# Minibinder design review: the Leptotrichia cAD1 protein

The target was the pheromone cAD1 o protein from an unclassified Leptotrichia, possibly a single domain of it.

Target sequence: MKKLVFIFMMFVSIFSFAEMKDGTYSAEKNYDSEWKSIVKITVKRDKIIGAQFDRQNKNGQSLSLNKDDFRDSALNSSRELVSSQNANNVIPEFREIVKFLIQKANNGETGNHKM

Starting binder: MKYKLKQLIFNFKDGGILNYVYAKPEDGDPDDIIVLNIQYIGPDGDPIKLPDDVEESLKEVSFDDVEEYVKKVYKEKLGIEVDEVEVEEFELNQ

In silico complex, binder last:
């Protein structure tokens, strides 16, 4: 009886400490041969308070600066992420990267990552 | 053309937070600032949808002092005072 309570308390403690650490977390991932997808999230008090979504080409040019419809779509997806705190509500291109960054944030691994 | 992207995190005295992101052209007309993101988080940690007039005011930035302009909008339209502003910068190419 006492051993089972101890084991249960150990499991509860492990799950209870999984939270995002304050900081900024960014990553990039190849989209195709010309572009890479770029995501940055900002975390405060275990919440994503902001996100930036973009594509950058081989010359370092930003798609969001050059294409209004892409910029509006990326903005809407970032607002949905913040509103719901749910990476599944992010548009498919960026979803995998947001999930990766949430894992980094749970471990406090701030800064830029390459996927 | 190069842009400097600035992220301003406004920490309000009531515990709320505003994430405010804009791109400023380095070699172009300062009036060509692009507001990239506006996200307001209440003191309880819940996202808040800004009233349309407030959001519109925040999109019409002053390029001389964006930080002070945003503080002014929040004070005048919402009665909310800023405690601290955190700034991060990075470059983007157009």

All structures and outcomes here were computationally predicted, and no binding was measured.

## 1. E88D+F90N

E88D+F90N in the binder was expected to raise affinity over the starting design. The shorter Asp88 kept the salt bridge to target Lys40, while Asn90 largely gave up phenylalanine's packing against that lysine. A polar neighbor may suit this charged patch, though neither edit was tested alone. This variant became the baseline.

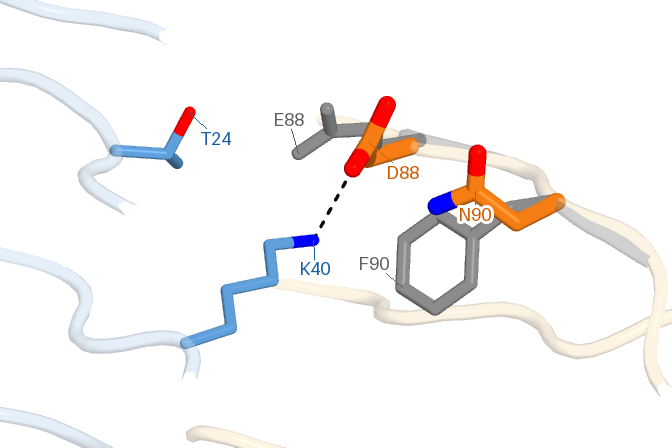
E88D+F90N near target Thr24 and Lys40, with old side chains in gray, new ones in orange and target residues in blue. Here and below, any dashes link polar atoms that lie close in one sampled model; the text goes by what most predictions agree on, which may be fewer bonds.

## 2. Y3P+E86L

In the Y3P+E86L variant, predicted recognition of the target was far poorer than in the baseline. Pro3 still packed against target Leu65, but Leu86 could not replace the salt bridge to target Lys44, and the binder's C-terminal contacts shifted. Either the missing charge or proline's disruption of the first strand could explain the rejection.

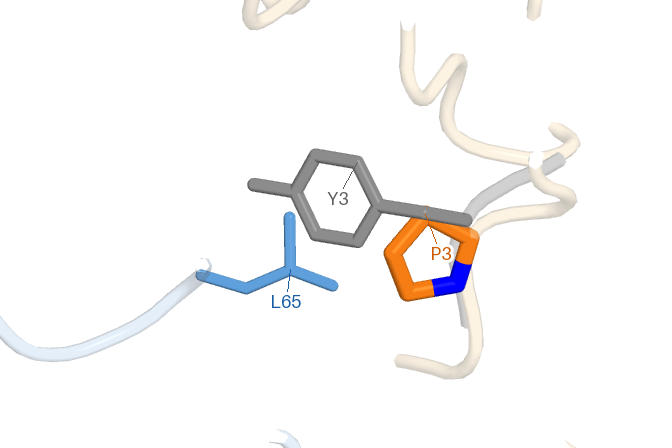
Y3P beside target Leu65.

## 3. Q7N

Following Q7N, the complex showed essentially unchanged predicted binding. The shorter amide lost its hydrogen bond to target Lys40 but kept the one to Thr42, which apparently sufficed. The baseline kept Gln7.

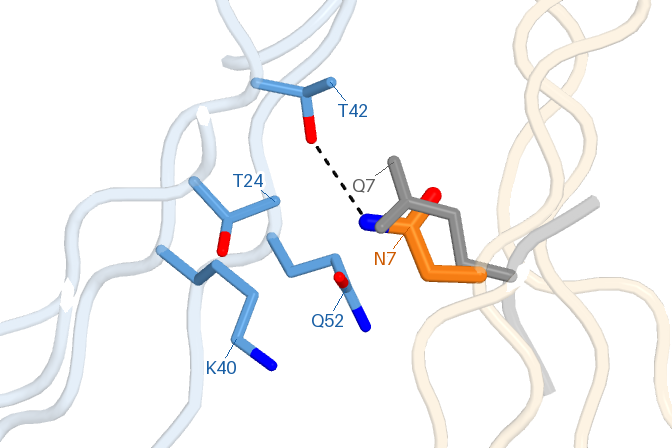
Q7N among target Thr24, Lys40, Thr42 and Gln52.

## 4. N93D

Variant N93D was modelled as roughly equivalent to the baseline and was not adopted. Asp93 stopped packing against target Gln61 but kept the Gly60 contact and the backbone hydrogen bond to Ser62. A bond between backbones depends little on the side chain, which probably explains the tolerance.

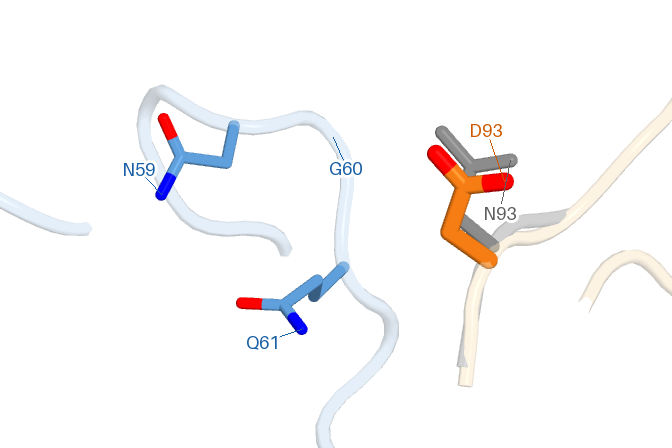
N93D near target Asn59, Gly60 and Gln61.

## 5. E55D

The predicted consequence of E55D was preserved binding. From the binder's helix, aspartate formed the same salt bridge to target Arg79 as glutamate, suggesting that either length could reach the flexible arginine. Glu55 stayed.

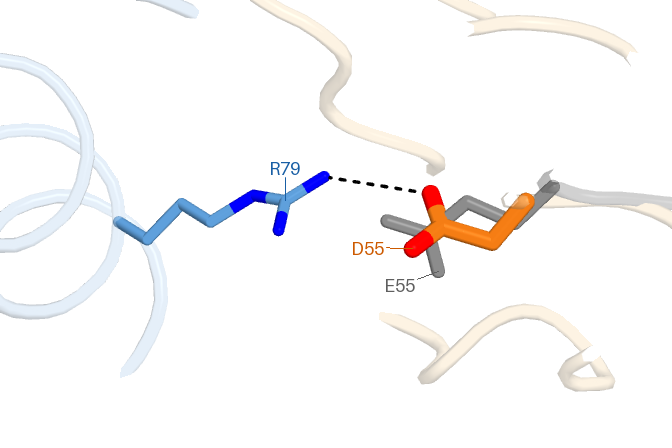
E55D facing target Arg79.

## 6. N11P+E86Y

N11P+E86Y was expected to lower affinity sharply and was dropped. Pro11, in the first strand, lost asparagine's hydrogen bond to target Lys44. Tyr86 packed against that lysine and hydrogen-bonded to it, but supplied no countercharge. Binder Gln7 also lost its bonds to target Lys40 and Thr42, so the disturbance spread beyond the edited sites.

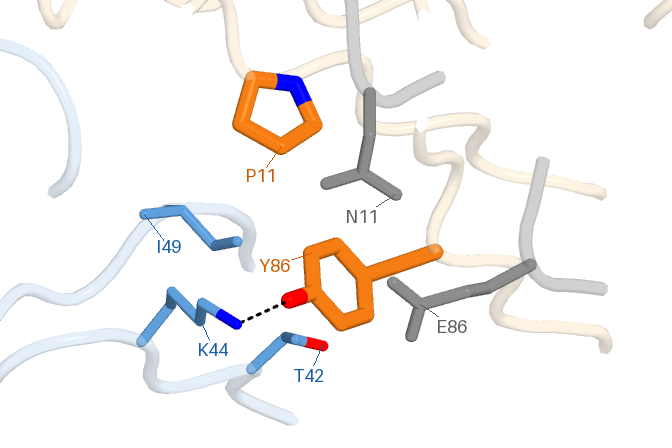
N11P+E86Y near target Thr42, Lys44 and Ile49.

## 7. N37Y+Q39L

With N37Y+Q39L, computed recognition was poorer than in the baseline, which stood. Both residues sit on the binder's third strand. Tyr37 retained contacts with target Leu75 and the Ala51 backbone, and Leu39 still packed against Val82, but neither hydrogen-bonded to target Ser78 as the amides had. That helical residue appeared to favor polar partners.

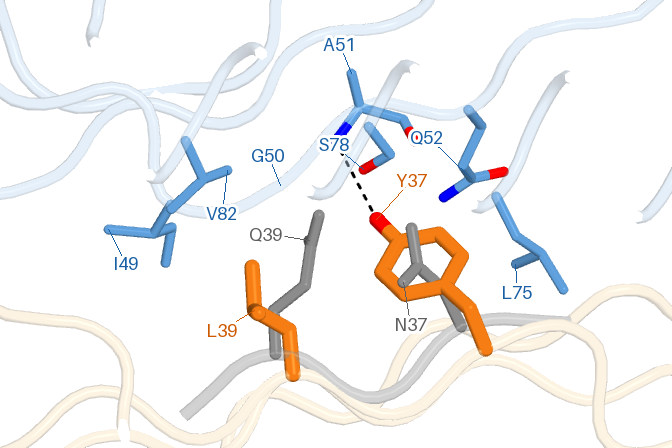
N37Y+Q39L amid target Ile49, Ala51, Leu75, Ser78 and Val82.

## 8. I9V+E86F

Following I9V+E86F, predicted binding was severely impaired, and both edits were discarded. Val9 still packed against target Ile49. Phe86 traded the Lys44 salt bridge for packing against target Thr42, Lys44 and Ile49, while binder Gln7 and Asn11 lost their original hydrogen bonds. Added nonpolar contact seemed a poor exchange for this polar network.

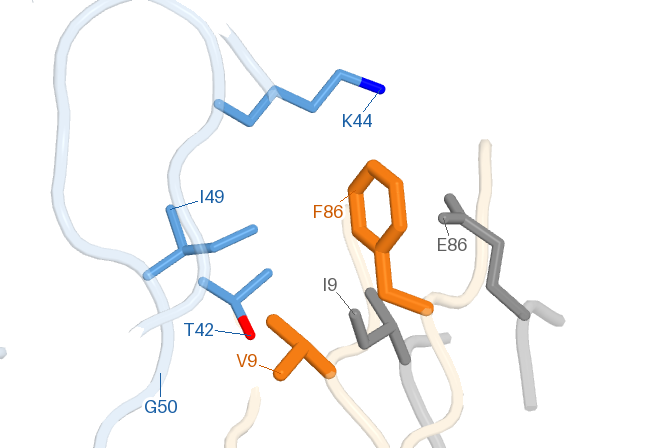
I9V+E86F near target Thr42, Lys44, Ile49 and Gly50.

## 9. V21A

Variant V21A behaved as a compromised binder in the prediction. Valine on the second strand had packed against target Gln52, which alanine scarcely reached, and binder Asn37 lost contact with target Leu75. Valine's bulk probably helped seat the sheet, and it was retained.

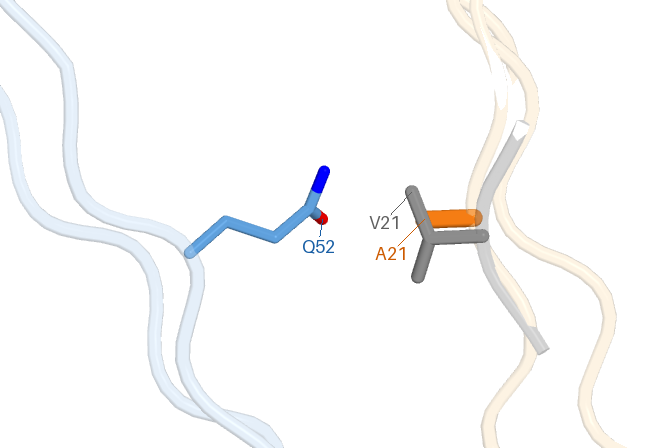
V21A opposite target Gln52.

## 10. Q7H+Q94S

The computed consequence of Q7H+Q94S was weakened binding. His7 rested against target Lys40 without glutamine's hydrogen bonds to Lys40 and Thr42. At the C-terminus, Ser94 gained Leu65 packing and a backbone hydrogen bond to Gln61 on the target, where glutamine had made only glancing contact. Those gains apparently fell short, and neither edit was kept.

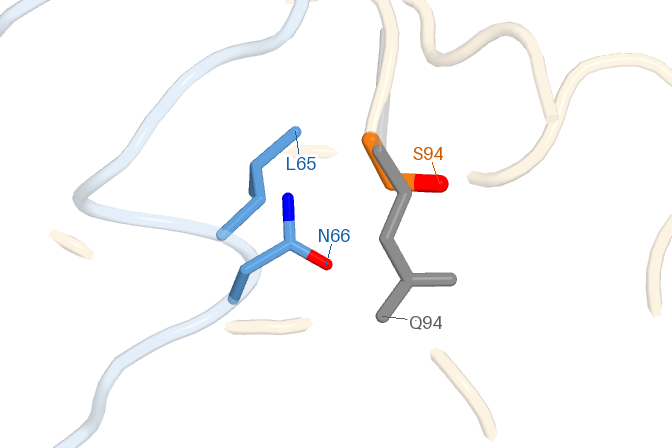
Q94S beside target Leu65 and Asn66.

## 11. A23D+L36Y

A23D+L36Y was expected to lower affinity and was set aside. Asp23, like alanine, only grazed target Leu65, and Tyr36 packed against target Arg71 as leucine had. Binder Asn11 lost its bond to target Lys44, but the contacts at the edited sites offered no clear explanation.

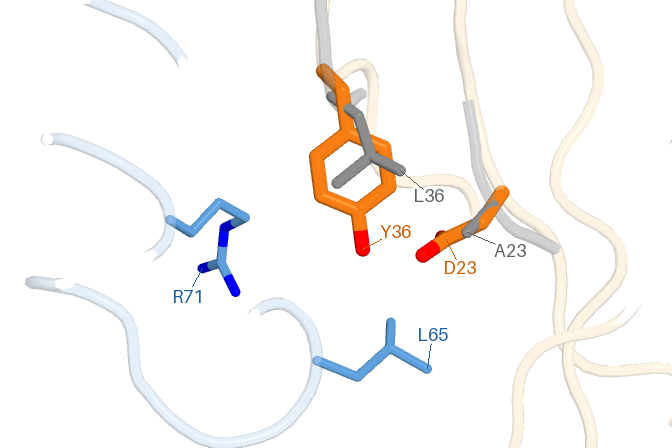
A23D+L36Y near target Leu65 and Arg71.

## 12. L5V+A23G

In the L5V+A23G variant, predicted recognition was about equal to that of the baseline, which remained in place. Shrinking these strand residues removed only marginal contacts, from position 5 to target Gln52 and from position 23 to target Leu65. Neither seemed to carry much of the interface.

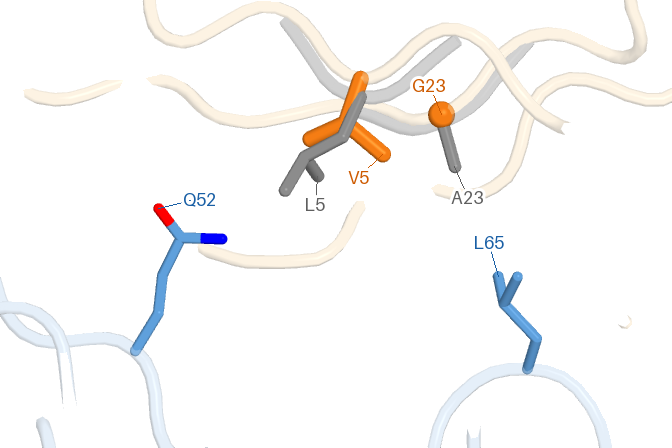
L5V+A23G near target Gln52 and Leu65.

## 13. Q7H

Following Q7H alone, the complex showed greatly impaired predicted binding, so Gln7 stayed. The ring packed against target Lys40 and Gln52 without hydrogen bonding, and binder Val21 lost its Gln52 contact. Since asparagine had been tolerated while keeping the bond to target Thr42, that bond may be the important one. Q94S may have softened the loss in variant 10.

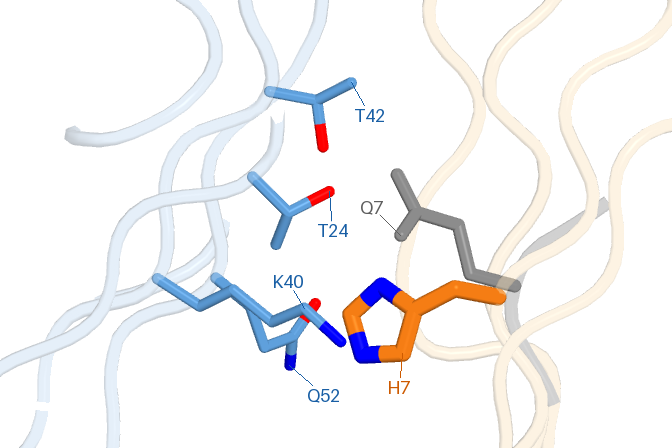
Q7H among target Thr24, Lys40, Thr42 and Gln52.

## 14. I38A+G45K

Variant I38A+G45K was modelled as a weaker binder and was rejected. Ala38, on the third strand, lost the backbone hydrogen bond to target Arg79, perhaps because the smaller side chain let the strand shift. Lys45 brought positive charge to a loop at the edge of target Arg45 and Lys47. Either edit could have been responsible.

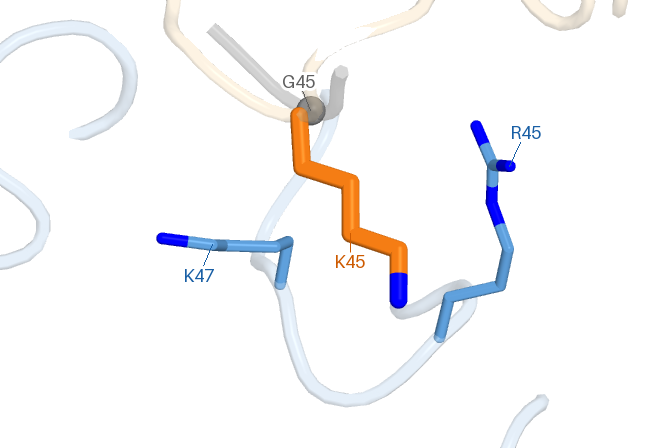
G45K near target Arg45 and Lys47.

## 15. L36I

The predicted consequence of L36I was largely preserved binding. Isoleucine gave up leucine's packing against target Arg71 and only brushed Leu75, while binder Asn37 lost its bond to the target's Ala51 backbone. Both contacts seemed dispensable here. The baseline kept Leu36.

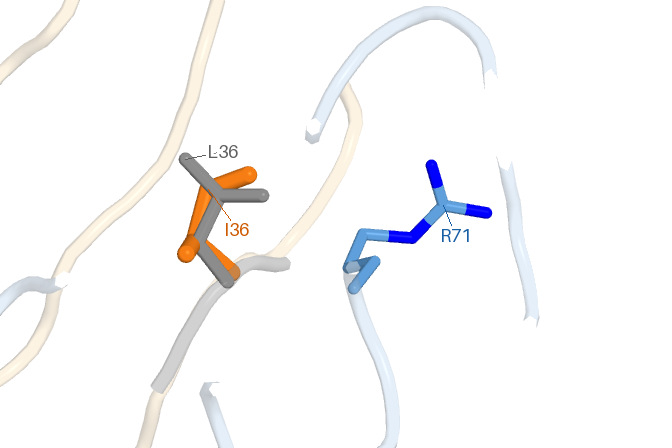
L36I beside target Arg71.

## 16. N11R+I34R

N11R+I34R was expected to lower affinity greatly and was not carried forward. Arg11 lost the hydrogen bond to target Lys44 and found no stable partner. Arg34 bonded to the target's Leu65 backbone, but put a positive charge beside target Arg71, where isoleucine had packed. Repulsion was a plausible cause.

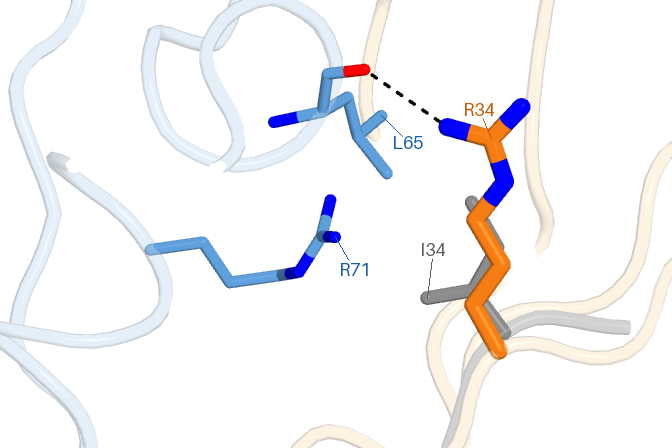
I34R near target Leu65 and Arg71.

## 17. N11R

With N11R alone, predicted recognition was poorer than in the baseline, so Asn11 remained. Arginine again made no lasting contact, probably being ill suited to the neighborhood of target Lys44 and Arg45. The loss was smaller than in variant 16, implying that I34R had added its own penalty.

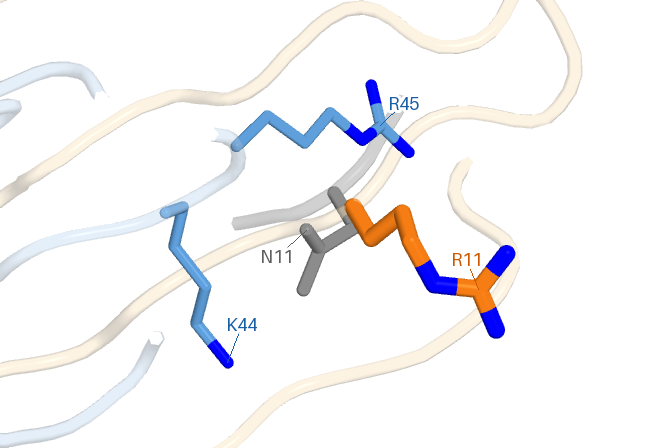
N11R near target Lys44 and Arg45.

## 18. N37D

Following N37D, the complex showed greatly improved predicted binding. Asp37 kept the hydrogen bonds to target Ser78 and the Ala51 backbone, added one to Gln52 relative to the baseline, and stopped packing against Leu75. Binder Gln39 gained packing against target Ile49 and Arg79, and binder Asp46 formed a salt bridge with target Lys47, although binder Asn11 lost its Lys44 bond.

A carboxylate is a strong hydrogen-bond acceptor and plausibly suited this basic surface, even without a salt bridge of its own. This variant became the baseline.

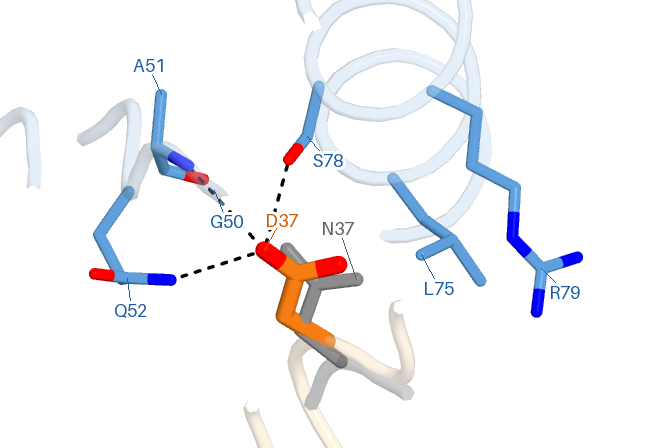
N37D amid target Ala51, Gln52, Leu75, Ser78 and Arg79.

## 19. E55V

Variant E55V behaved as a compromised binder in the model and was dropped. Valine lost the salt bridge to target Arg79 and made no stable contact. The bonds from binder Ile38 to target Arg79 and from binder Asp46 to target Lys47 also disappeared. Given the tolerance for aspartate, charge appeared to matter more than length.

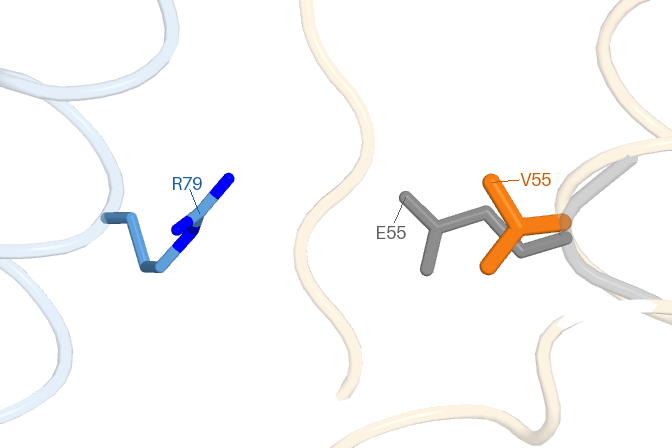
E55V facing target Arg79.

## What the predictions favor

The best design was variant 18, carrying N37D+E88D+F90N. It had a confidently modelled interface and far better predicted binding than the start.

Final binder: MKYKLKQLIFNFKDGGILNYVYAKPEDGDPDDIIVLDIQYIGPDGDPIKLPDDVEESLKEVSFDDVEEYVKKVYKEKLGIEVDEVEVDENELNQ

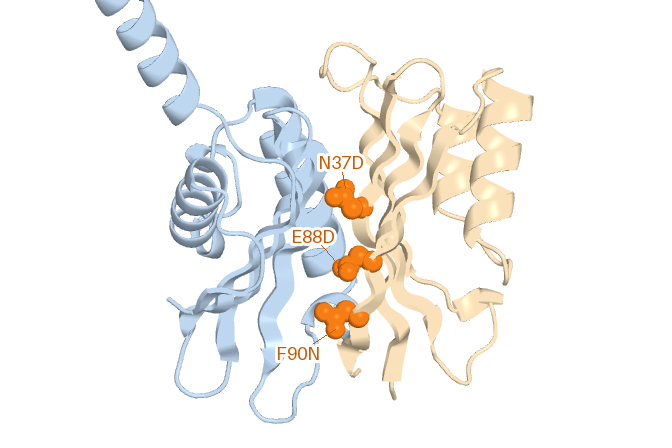
The final complex, with the target in pale blue, the binder in pale orange and side chains that differ from the start as orange spheres.

The predictions favored acidic and polar groups against this basic face. Binder Asp37, bonded to target Ala51, Gln52 and Ser78, gave the clearest gain. Position 55 needed an acid for target Arg79, and position 7 an amide for target Thr42. Asp88 paired with target Lys40, and Glu86 with target Lys44. Every variant replacing Glu86 fared far worse, although each included a second edit.

Nonpolar contacts supported this network: binder Val21 against target Gln52, binder Ile9 and Ile41 against target Ile49, and binder Pro47 against target Val82 and Ser83. Of these, only Val21 was tested alone. Positions 5, 23, 36 and 93 tolerated conservative edits.

The predictions argued against positive charge near the target's lysines and arginines, histidine at position 7, shrinking Val21, and trading salt bridges or hydrogen bonds for hydrophobic bulk. Strand prolines were also suspect, though never tested in isolation.